# A minibinder against a NodB homology domain

One phenylalanine on the target, a bacterial NodB homology domain-containing protein, offers its ring to the first and third helices of a 64-residue minibinder. All structures and binding effects described here are computed, and none is measured.

Target sequence: MQETNNHLFLFSVDLEDVRLRVENGLSYKARVEALVDRYLEFLDSYDSTATFFTVGGIPKYYPSLIEKIVSQGHEIACHSSEHKAVVNQTKEEFKDDVSRNMESLYNAGAKEIKGYRAPTFSVTPKTLWVYEVLSELGITYSSSVLPAKNPLYGWESFGEHPKKMNSDIWEIPITLRKSSLFKVPFSGGVYFRFLPFYFVKKSFAFRFSNGSAVTSYFHPYDIDLDQERFMHPEINDSPIYNYLMYYNRKKVFSRLHKIMTTFKPKIITYKSYVSSLELENNSNIAS

Starting binder: NKDDEKALLSLLEFFLKEAKKEGDDDVKDLKPLVEIVKKKYNIDDDDVSKDSVEKFMKYLNKLA

This is the structural model for those sequences.
Amino acid sequence: MQETNNHLFLFSVDLEDVRLRVENGLSYKARVEALVDRYLEFLDSYDSTATFFTVGGIPKYYPSLIEKIVSQGHEIACHSSEHKAVVNQTKEEFKDDVSRNMESLYNAGAKEIKGYRAPTFSVTPKTLWVYEVLSELGITYSSSVLPAKNPLYGWESFGEHPKKMNSDIWEIPITLRKSSLFKVPFSGGVYFRFLPFYFVKKSFAFRFSNGSAVTSYFHPYDIDLDQERFMHPEINDSPIYNYLMYYNRKKVFSRLHKIMTTFKPKIITYKSYVSSLELENNSNIAS
Amino acid sequence: NKDDEKALLSLLEFFLKEAKKEGDDDVKDLKPLVEIVKKKYNIDDDDVSKDSVEKFMKYLNKLA
């Protein structure tokens, strides 16, 4: 049954305002609403809906943005209140943080919250308790695992495929491309901008040819051509990594359009994707 | 640091070599970047270990 397009692109935005993590960051111009409008215009041009993993600062400073996203049929999901790595939290701190994130999103107009994405893909085998907490809060999926070795955060043994975890919650790992040099993300953040387009395009082709959905994690700052120059947090004041924060932002939409024309993928929300995983899983159990 | 600078340059030169096989658009982006990195960091070419390249790429996750 290869007559239908099964190329699934799980387009998502980690909806953050990077100024909120920088000293005196509120003195810089607020651009998040305009930047999100550009993502919404892109999605509308393909008659598509996507997932916005939303950090706590967004409903605090931009409550009407949540209602706008919801009114256009997109999914709102959690991205923590404080944008702290999960490994740096106790179980109780984590539950409080996600609970506050959910409450603020509901108060701003979210109708349903089923998903979670950890900051910096920071769910590892040391934090398996995350799934119990998320399940208790009514969340049904997470997209928080980097299935590769990483000096800070990684869970290589998780593998490349979604799994239903012990608390009946799905984990959808970040999509990687294995190459002769490295095993790397390619569909969001700095990777989508830094990697040459031929490599990005081949990576989409490779994963689609294996029947895999492709995850993503774009940010407002990934398309901000006017962002002021400052040192970003958590990169040890590295000039090289700070340079890469700004690199190639003007190419993001042209590259996305080329992906769409080349592969004609179906953009769907993570919630819709998880629903299809549940249907497939229940069919396999019944047979 | 110095290992990260060498790893970045090595990656860019590898990408440039591969892009010449694939098409002009990536060459147009990569060629100026290679020159900027060489100039800014004043790096001589040395062999760069696979481990150093992997470490550099893994640190990019902090930018995600």

That phenylalanine is the target's F194. Every substitution is made in the binder, and each mutant is built on and compared with the best design so far.

## The first helix and the loop after it

Q: Does D26W make the binder–target association less stable?

A: Yes, association is predicted to become less stable. The binder's loop residue D26 touches target P196 and F197 and hydrogen-bonds to the backbone of F197 and Y198. The mutant cannot be placed reliably, perhaps because tryptophan cannot accept those bonds.

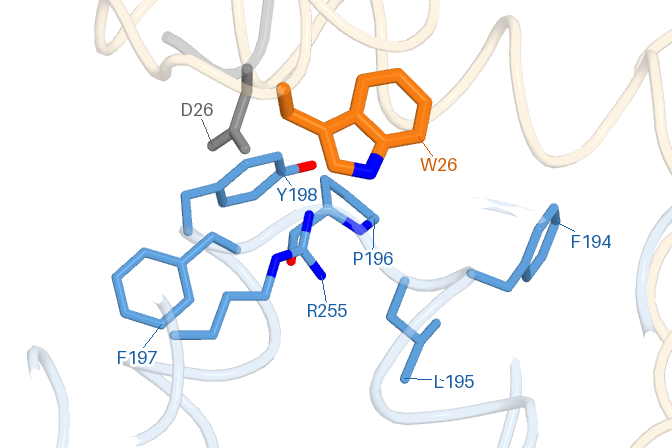
D26W is overlaid on the earlier pose near target P196, F197 and Y198, with the old side chain gray, the new one orange and target residues blue. These views use one predicted model apiece and draw its polar contacts as dashes; the discussion ignores those that don't recur across predictions.

Q: Is L12Y+E54W a favourable change for binding?

A: No, it is predicted to be highly unfavourable. L12 in the first helix rests on target F194, and E54 in the third grazes L181. The mutant's position is uncertain, and either larger ring could be responsible.

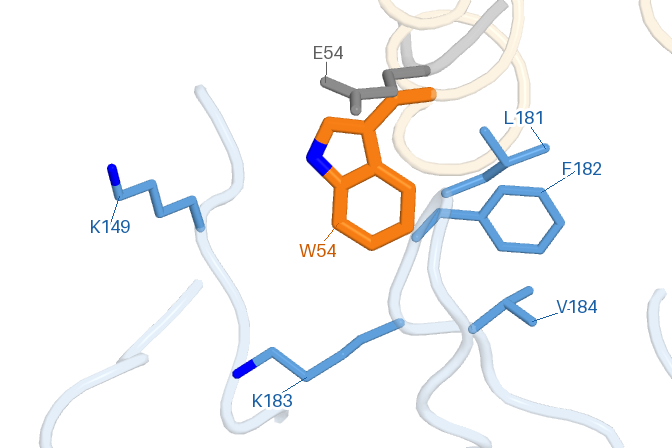
E54W is shown with target K149, L181 and F182.

Q: Is E5V likely to strengthen binding?

A: No, it is predicted to be about neutral. Both side chains lie against target I240, suggesting that this first-helix contact needs no charge. E5 stays.

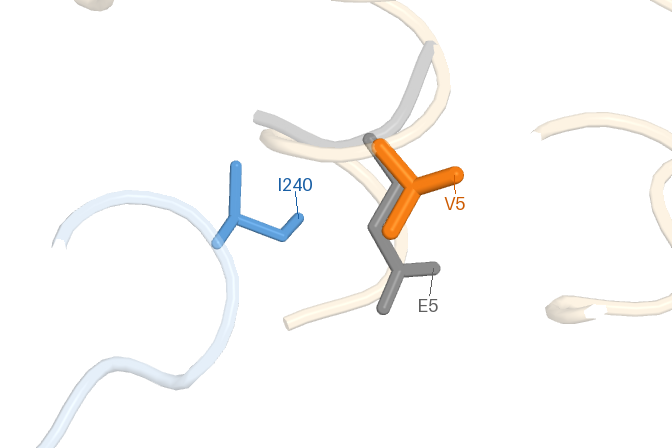
E5V is shown with target I240.

Q: Does E5V+F14P make the association less stable?

A: Yes, predicted stability falls. The original residues touch target I240 and L181, respectively, but the mutant has no dependable placement. Since E5V alone is neutral, the likely cause is proline disrupting the first helix.

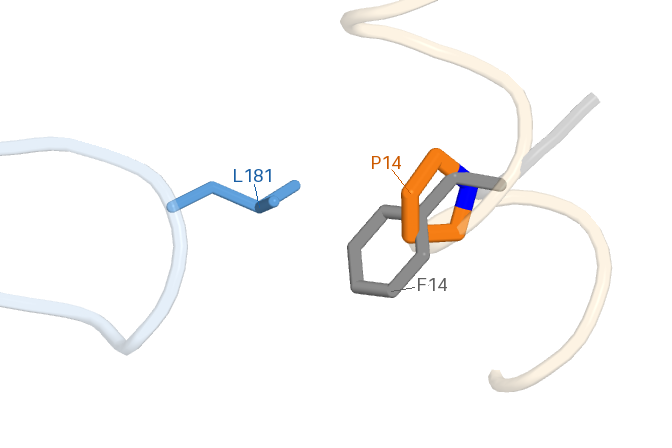
F14P is overlaid on the earlier pose beside target L181.

Q: Is F15Y favourable for binding?

A: No, it is predicted to be very unfavourable. F15, in the first helix, nestles among target F182, F194, L195 and P196. The mutant's binding geometry is unresolved, but this nonpolar patch may tolerate a hydroxyl poorly.

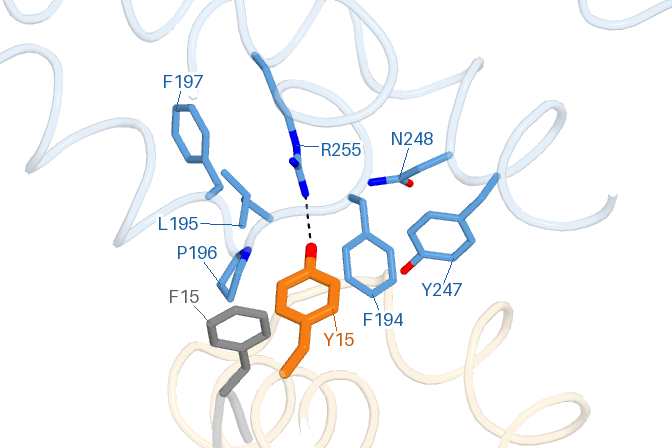
F15Y is shown with target F194, L195 and P196.

## Around the target's Y241 and P196

Q: Is Y59N likely to strengthen binding?

A: Yes, stronger binding is predicted, and this becomes the best design so far. Y59 in the third helix leans on target Y241. Asparagine keeps that contact and adds a hydrogen bond, which may explain the gain. Elsewhere, binder L11 reaches target F194, while binder K62 leaves L152.

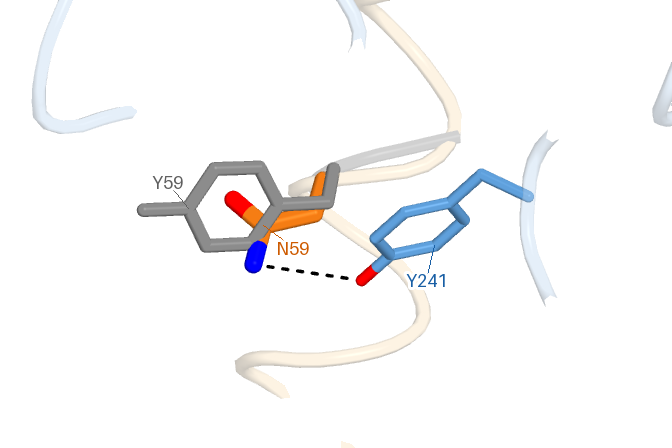
Y59N is shown with target Y241.

Q: With N59 in place, does F15Y make the association less stable?

A: Yes, it is again predicted to be far less stable. Tyrosine still meets target F194, L195 and P196, but loses F182 and a backbone hydrogen bond to Y198. The hydroxyl plausibly keeps the ring from seating as before.

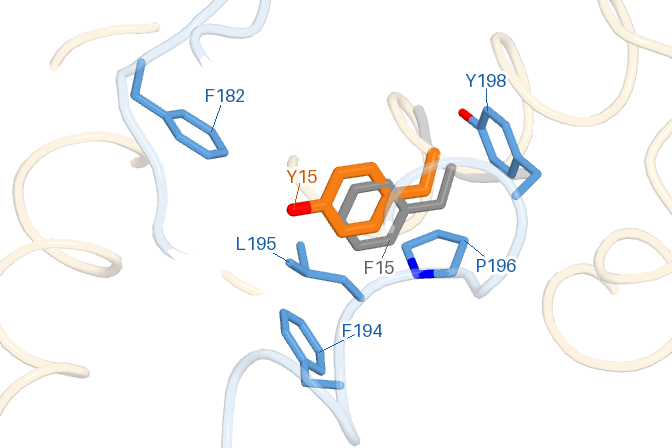
F15Y is shown with target F182, F194, L195, P196 and Y198.

## The second helix

Q: Is D29T+L33Y favourable for binding?

A: No, the prediction is unfavourable. Binder D29 forms a salt bridge with target K251, and L33 lies against Y247. Threonine only brushes Y247, and tyrosine finds no lasting partner. Either loss could matter.

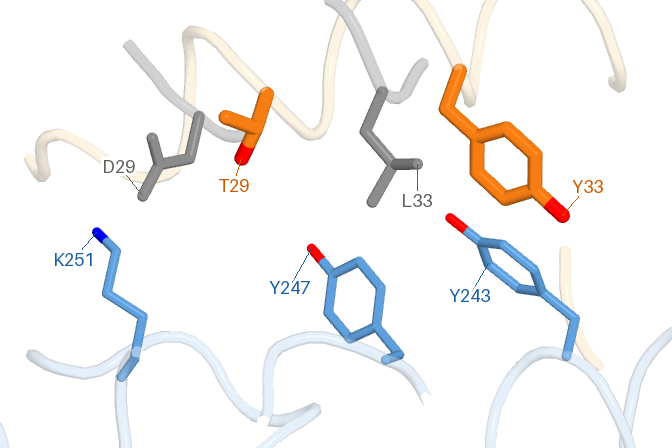
D29T+L33Y is shown with target Y243, Y247 and K251.

Q: Is D29I likely to strengthen binding?

A: No, it is predicted to weaken it. Isoleucine gives up the K251 salt bridge without making any persistent contact, and binder L33 slips off target Y247. Together with the threonine mutant, this suggests that a negative charge suits position 29.

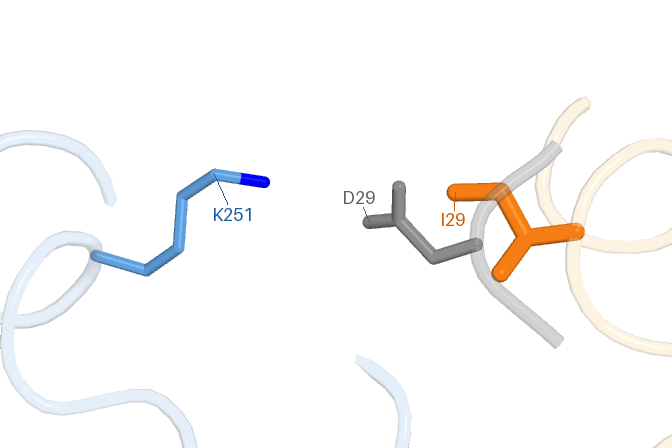
D29I is shown with target K251.

Q: Does L33W make the association less stable?

A: No, predicted stability is about the same, and L33 stays. Leucine touches target Y247, while tryptophan also reaches F194, Y243 and L244. Losses elsewhere may offset this: binder F15 leaves L195, and D26 loses its bond to the Y198 backbone.

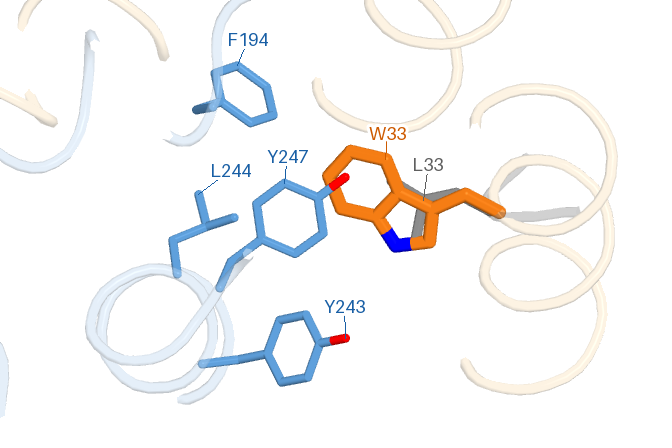
L33W is shown with target F194, Y243, L244 and Y247.

## The first helix and the target's Y198

Q: Is L11V+E22H favourable for binding?

A: Yes, it is predicted to be favourable, and both substitutions are kept. L11 contacts target F182 and F194, whereas valine only skims F194. Histidine retains E22's contact with Y198 but drops its salt bridge to K202.

These local losses do not explain the gain. However, the binder shifts: its D4 backbone hydrogen-bonds to target Y241, E5 bonds to S238, and L8 moves from F194 to Y241. The new seating may be what helps, though neither substitution can be credited alone.

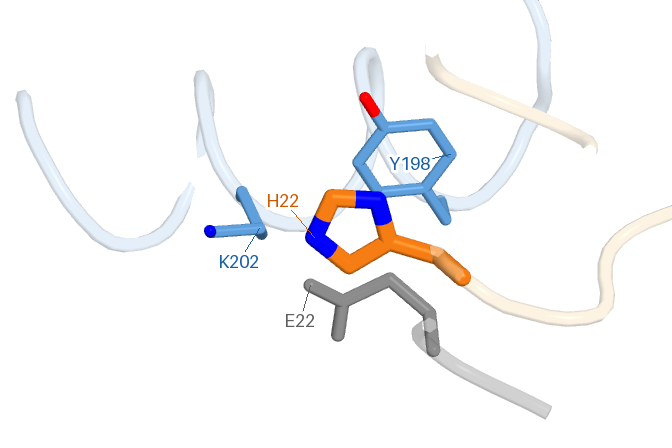
E22H is shown with target Y198 and K202.

Q: Is F15Q+D24N likely to strengthen binding?

A: No, much weaker binding is predicted. Binder F15 now touches target F182, L195, P196 and F199, of which glutamine keeps only P196. In the binder's loop, N24 still meets Y198 but lacks D24's hydrogen bond to its backbone. The binder moves again, losing the new contacts of D4, E5 and L8. Both substitutions may contribute.

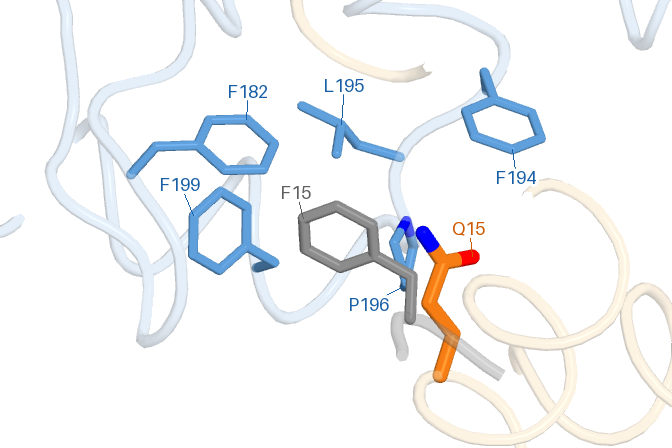
F15Q is shown with target F182, L195, P196 and F199.

## The third helix

Q: Does L60M make the association less stable?

A: No, association is predicted to become more stable, making this the best design so far. Leucine sits against target V190, Y191 and Y241, and methionine trades Y191 for L244. Its longer, flexible side chain may fit this hydrophobic hollow better.

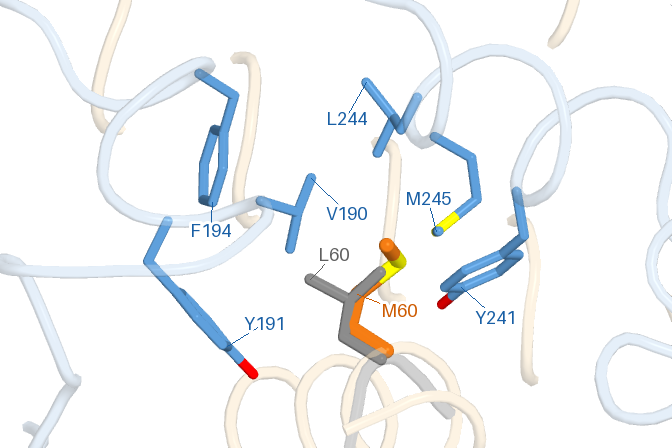
L60M is shown with target V190, Y191, Y241 and L244.

Q: Is N61Q favourable for binding?

A: No, it is predicted to be unfavourable. Binder N61 hydrogen-bonds to target Y191. The longer glutamine instead bonds to N150 and the backbone of T120 and Y153, while binder D4, E5 and D26 lose hydrogen bonds. The extra reach may cost more across the interface than it gains locally.

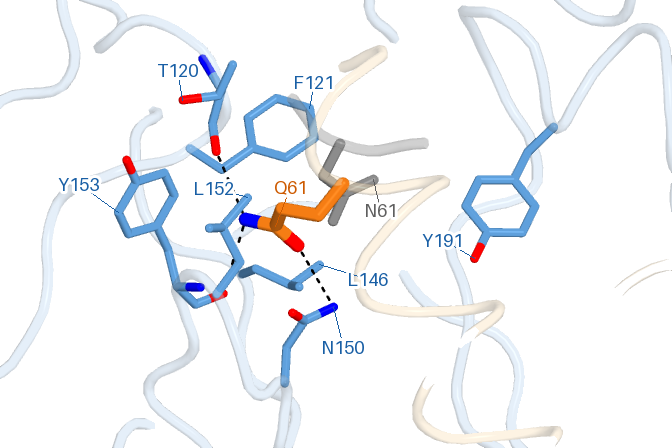
N61Q is shown with target T120, N150, Y153 and Y191.

Q: Is F15H+L63I likely to strengthen binding?

A: No, it is predicted to weaken it greatly. Histidine loses target F182 and F199 while gaining F194. Near the binder's tip, isoleucine keeps I235 and M245 but exchanges H232 and E234 for V190, and its backbone bond moves from target R21 to Y221. A more polar residue 15 fits the earlier setbacks, but L63I may share the blame.

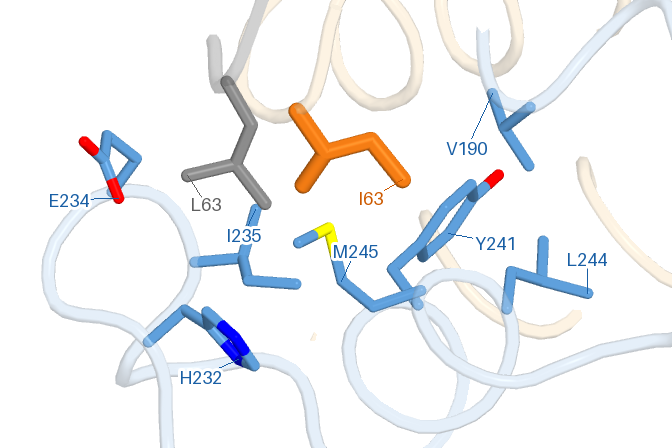
L63I is shown with target V190, H232, E234, I235 and M245.

Q: Does M57Q make the association less stable?

A: Yes, lower stability is predicted. Binder M57 lies among target L146, V184, P185 and Y191. Glutamine keeps only V184 of these, and hydrogen bonds form with N150 and the K183 backbone. They apparently do not repay the lost nonpolar packing.

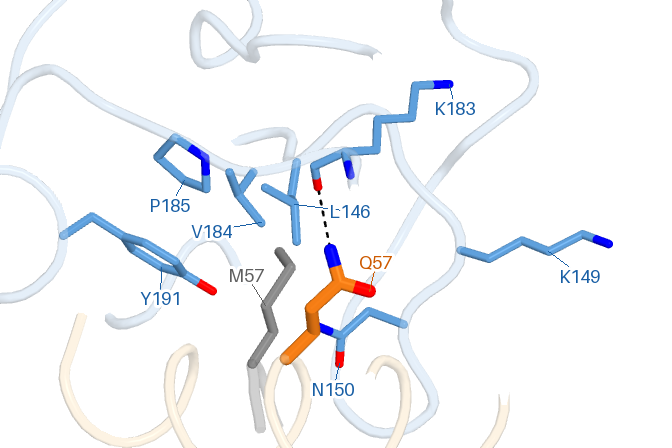
M57Q is shown with target L146, K183, V184, P185 and Y191.

Q: Is E54M favourable for binding?

A: No, the prediction is unfavourable. Binder E54 touches target K149 and P151, and methionine keeps both and adds N150, so local contacts do not explain the result. Losing a negative charge near K149 may matter, as may binder E5 parting from S238 and I240.

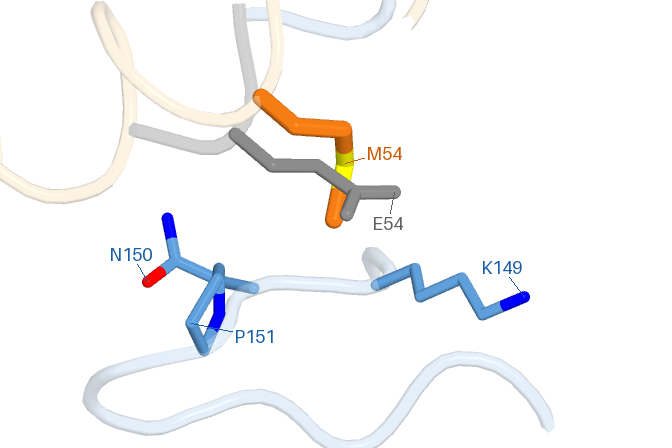
E54M is shown with target K149, N150 and P151.

## The whole interface

The best design overall carries L11V+E22H+Y59N+L60M. It is predicted to bind far better than the starting binder, with a confidently modelled interface.

Final binder: NKDDEKALLSVLEFFLKEAKKHGDDDVKDLKPLVEIVKKKYNIDDDDVSKDSVEKFMKNMNKLA

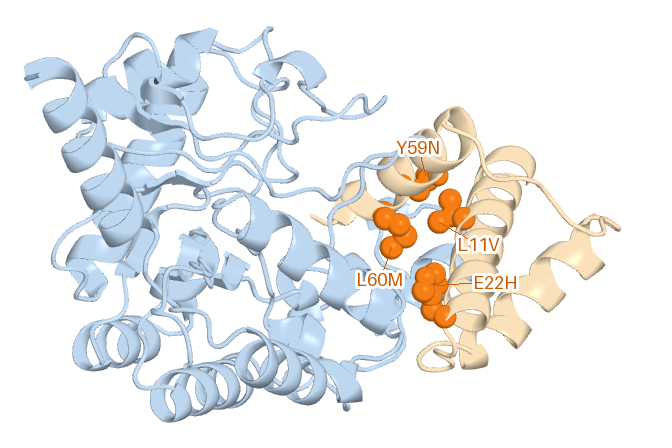
The final complex has the target in pale blue, the binder in pale orange and the substituted side chains as orange spheres.

The predictions favour a hydrophobic centre. Binder F15 suits the patch formed by target F182, L195, P196 and F199, and every mutant with a more polar residue there fares far worse. Methionine suits position 57, against V184 and Y191, and position 60, against V190, Y241 and L244. Binder V11, L12 and F56 cover target F194.

Around that centre, the predictions favour short polar side chains: N59 beside target Y241, N61 bonded to Y191, D24 at the Y198 backbone, D26 paired with K251 and R255, and D29 near Y247. They also prefer glutamate to methionine at binder position 54, and support V11 and H22 as a pair.

They argue against proline within the first helix, tryptophan at loop position 26, and glutamine at 57 or 61. Extra contacts alone, as with L33W and N61Q, need not improve predicted binding when others are lost elsewhere.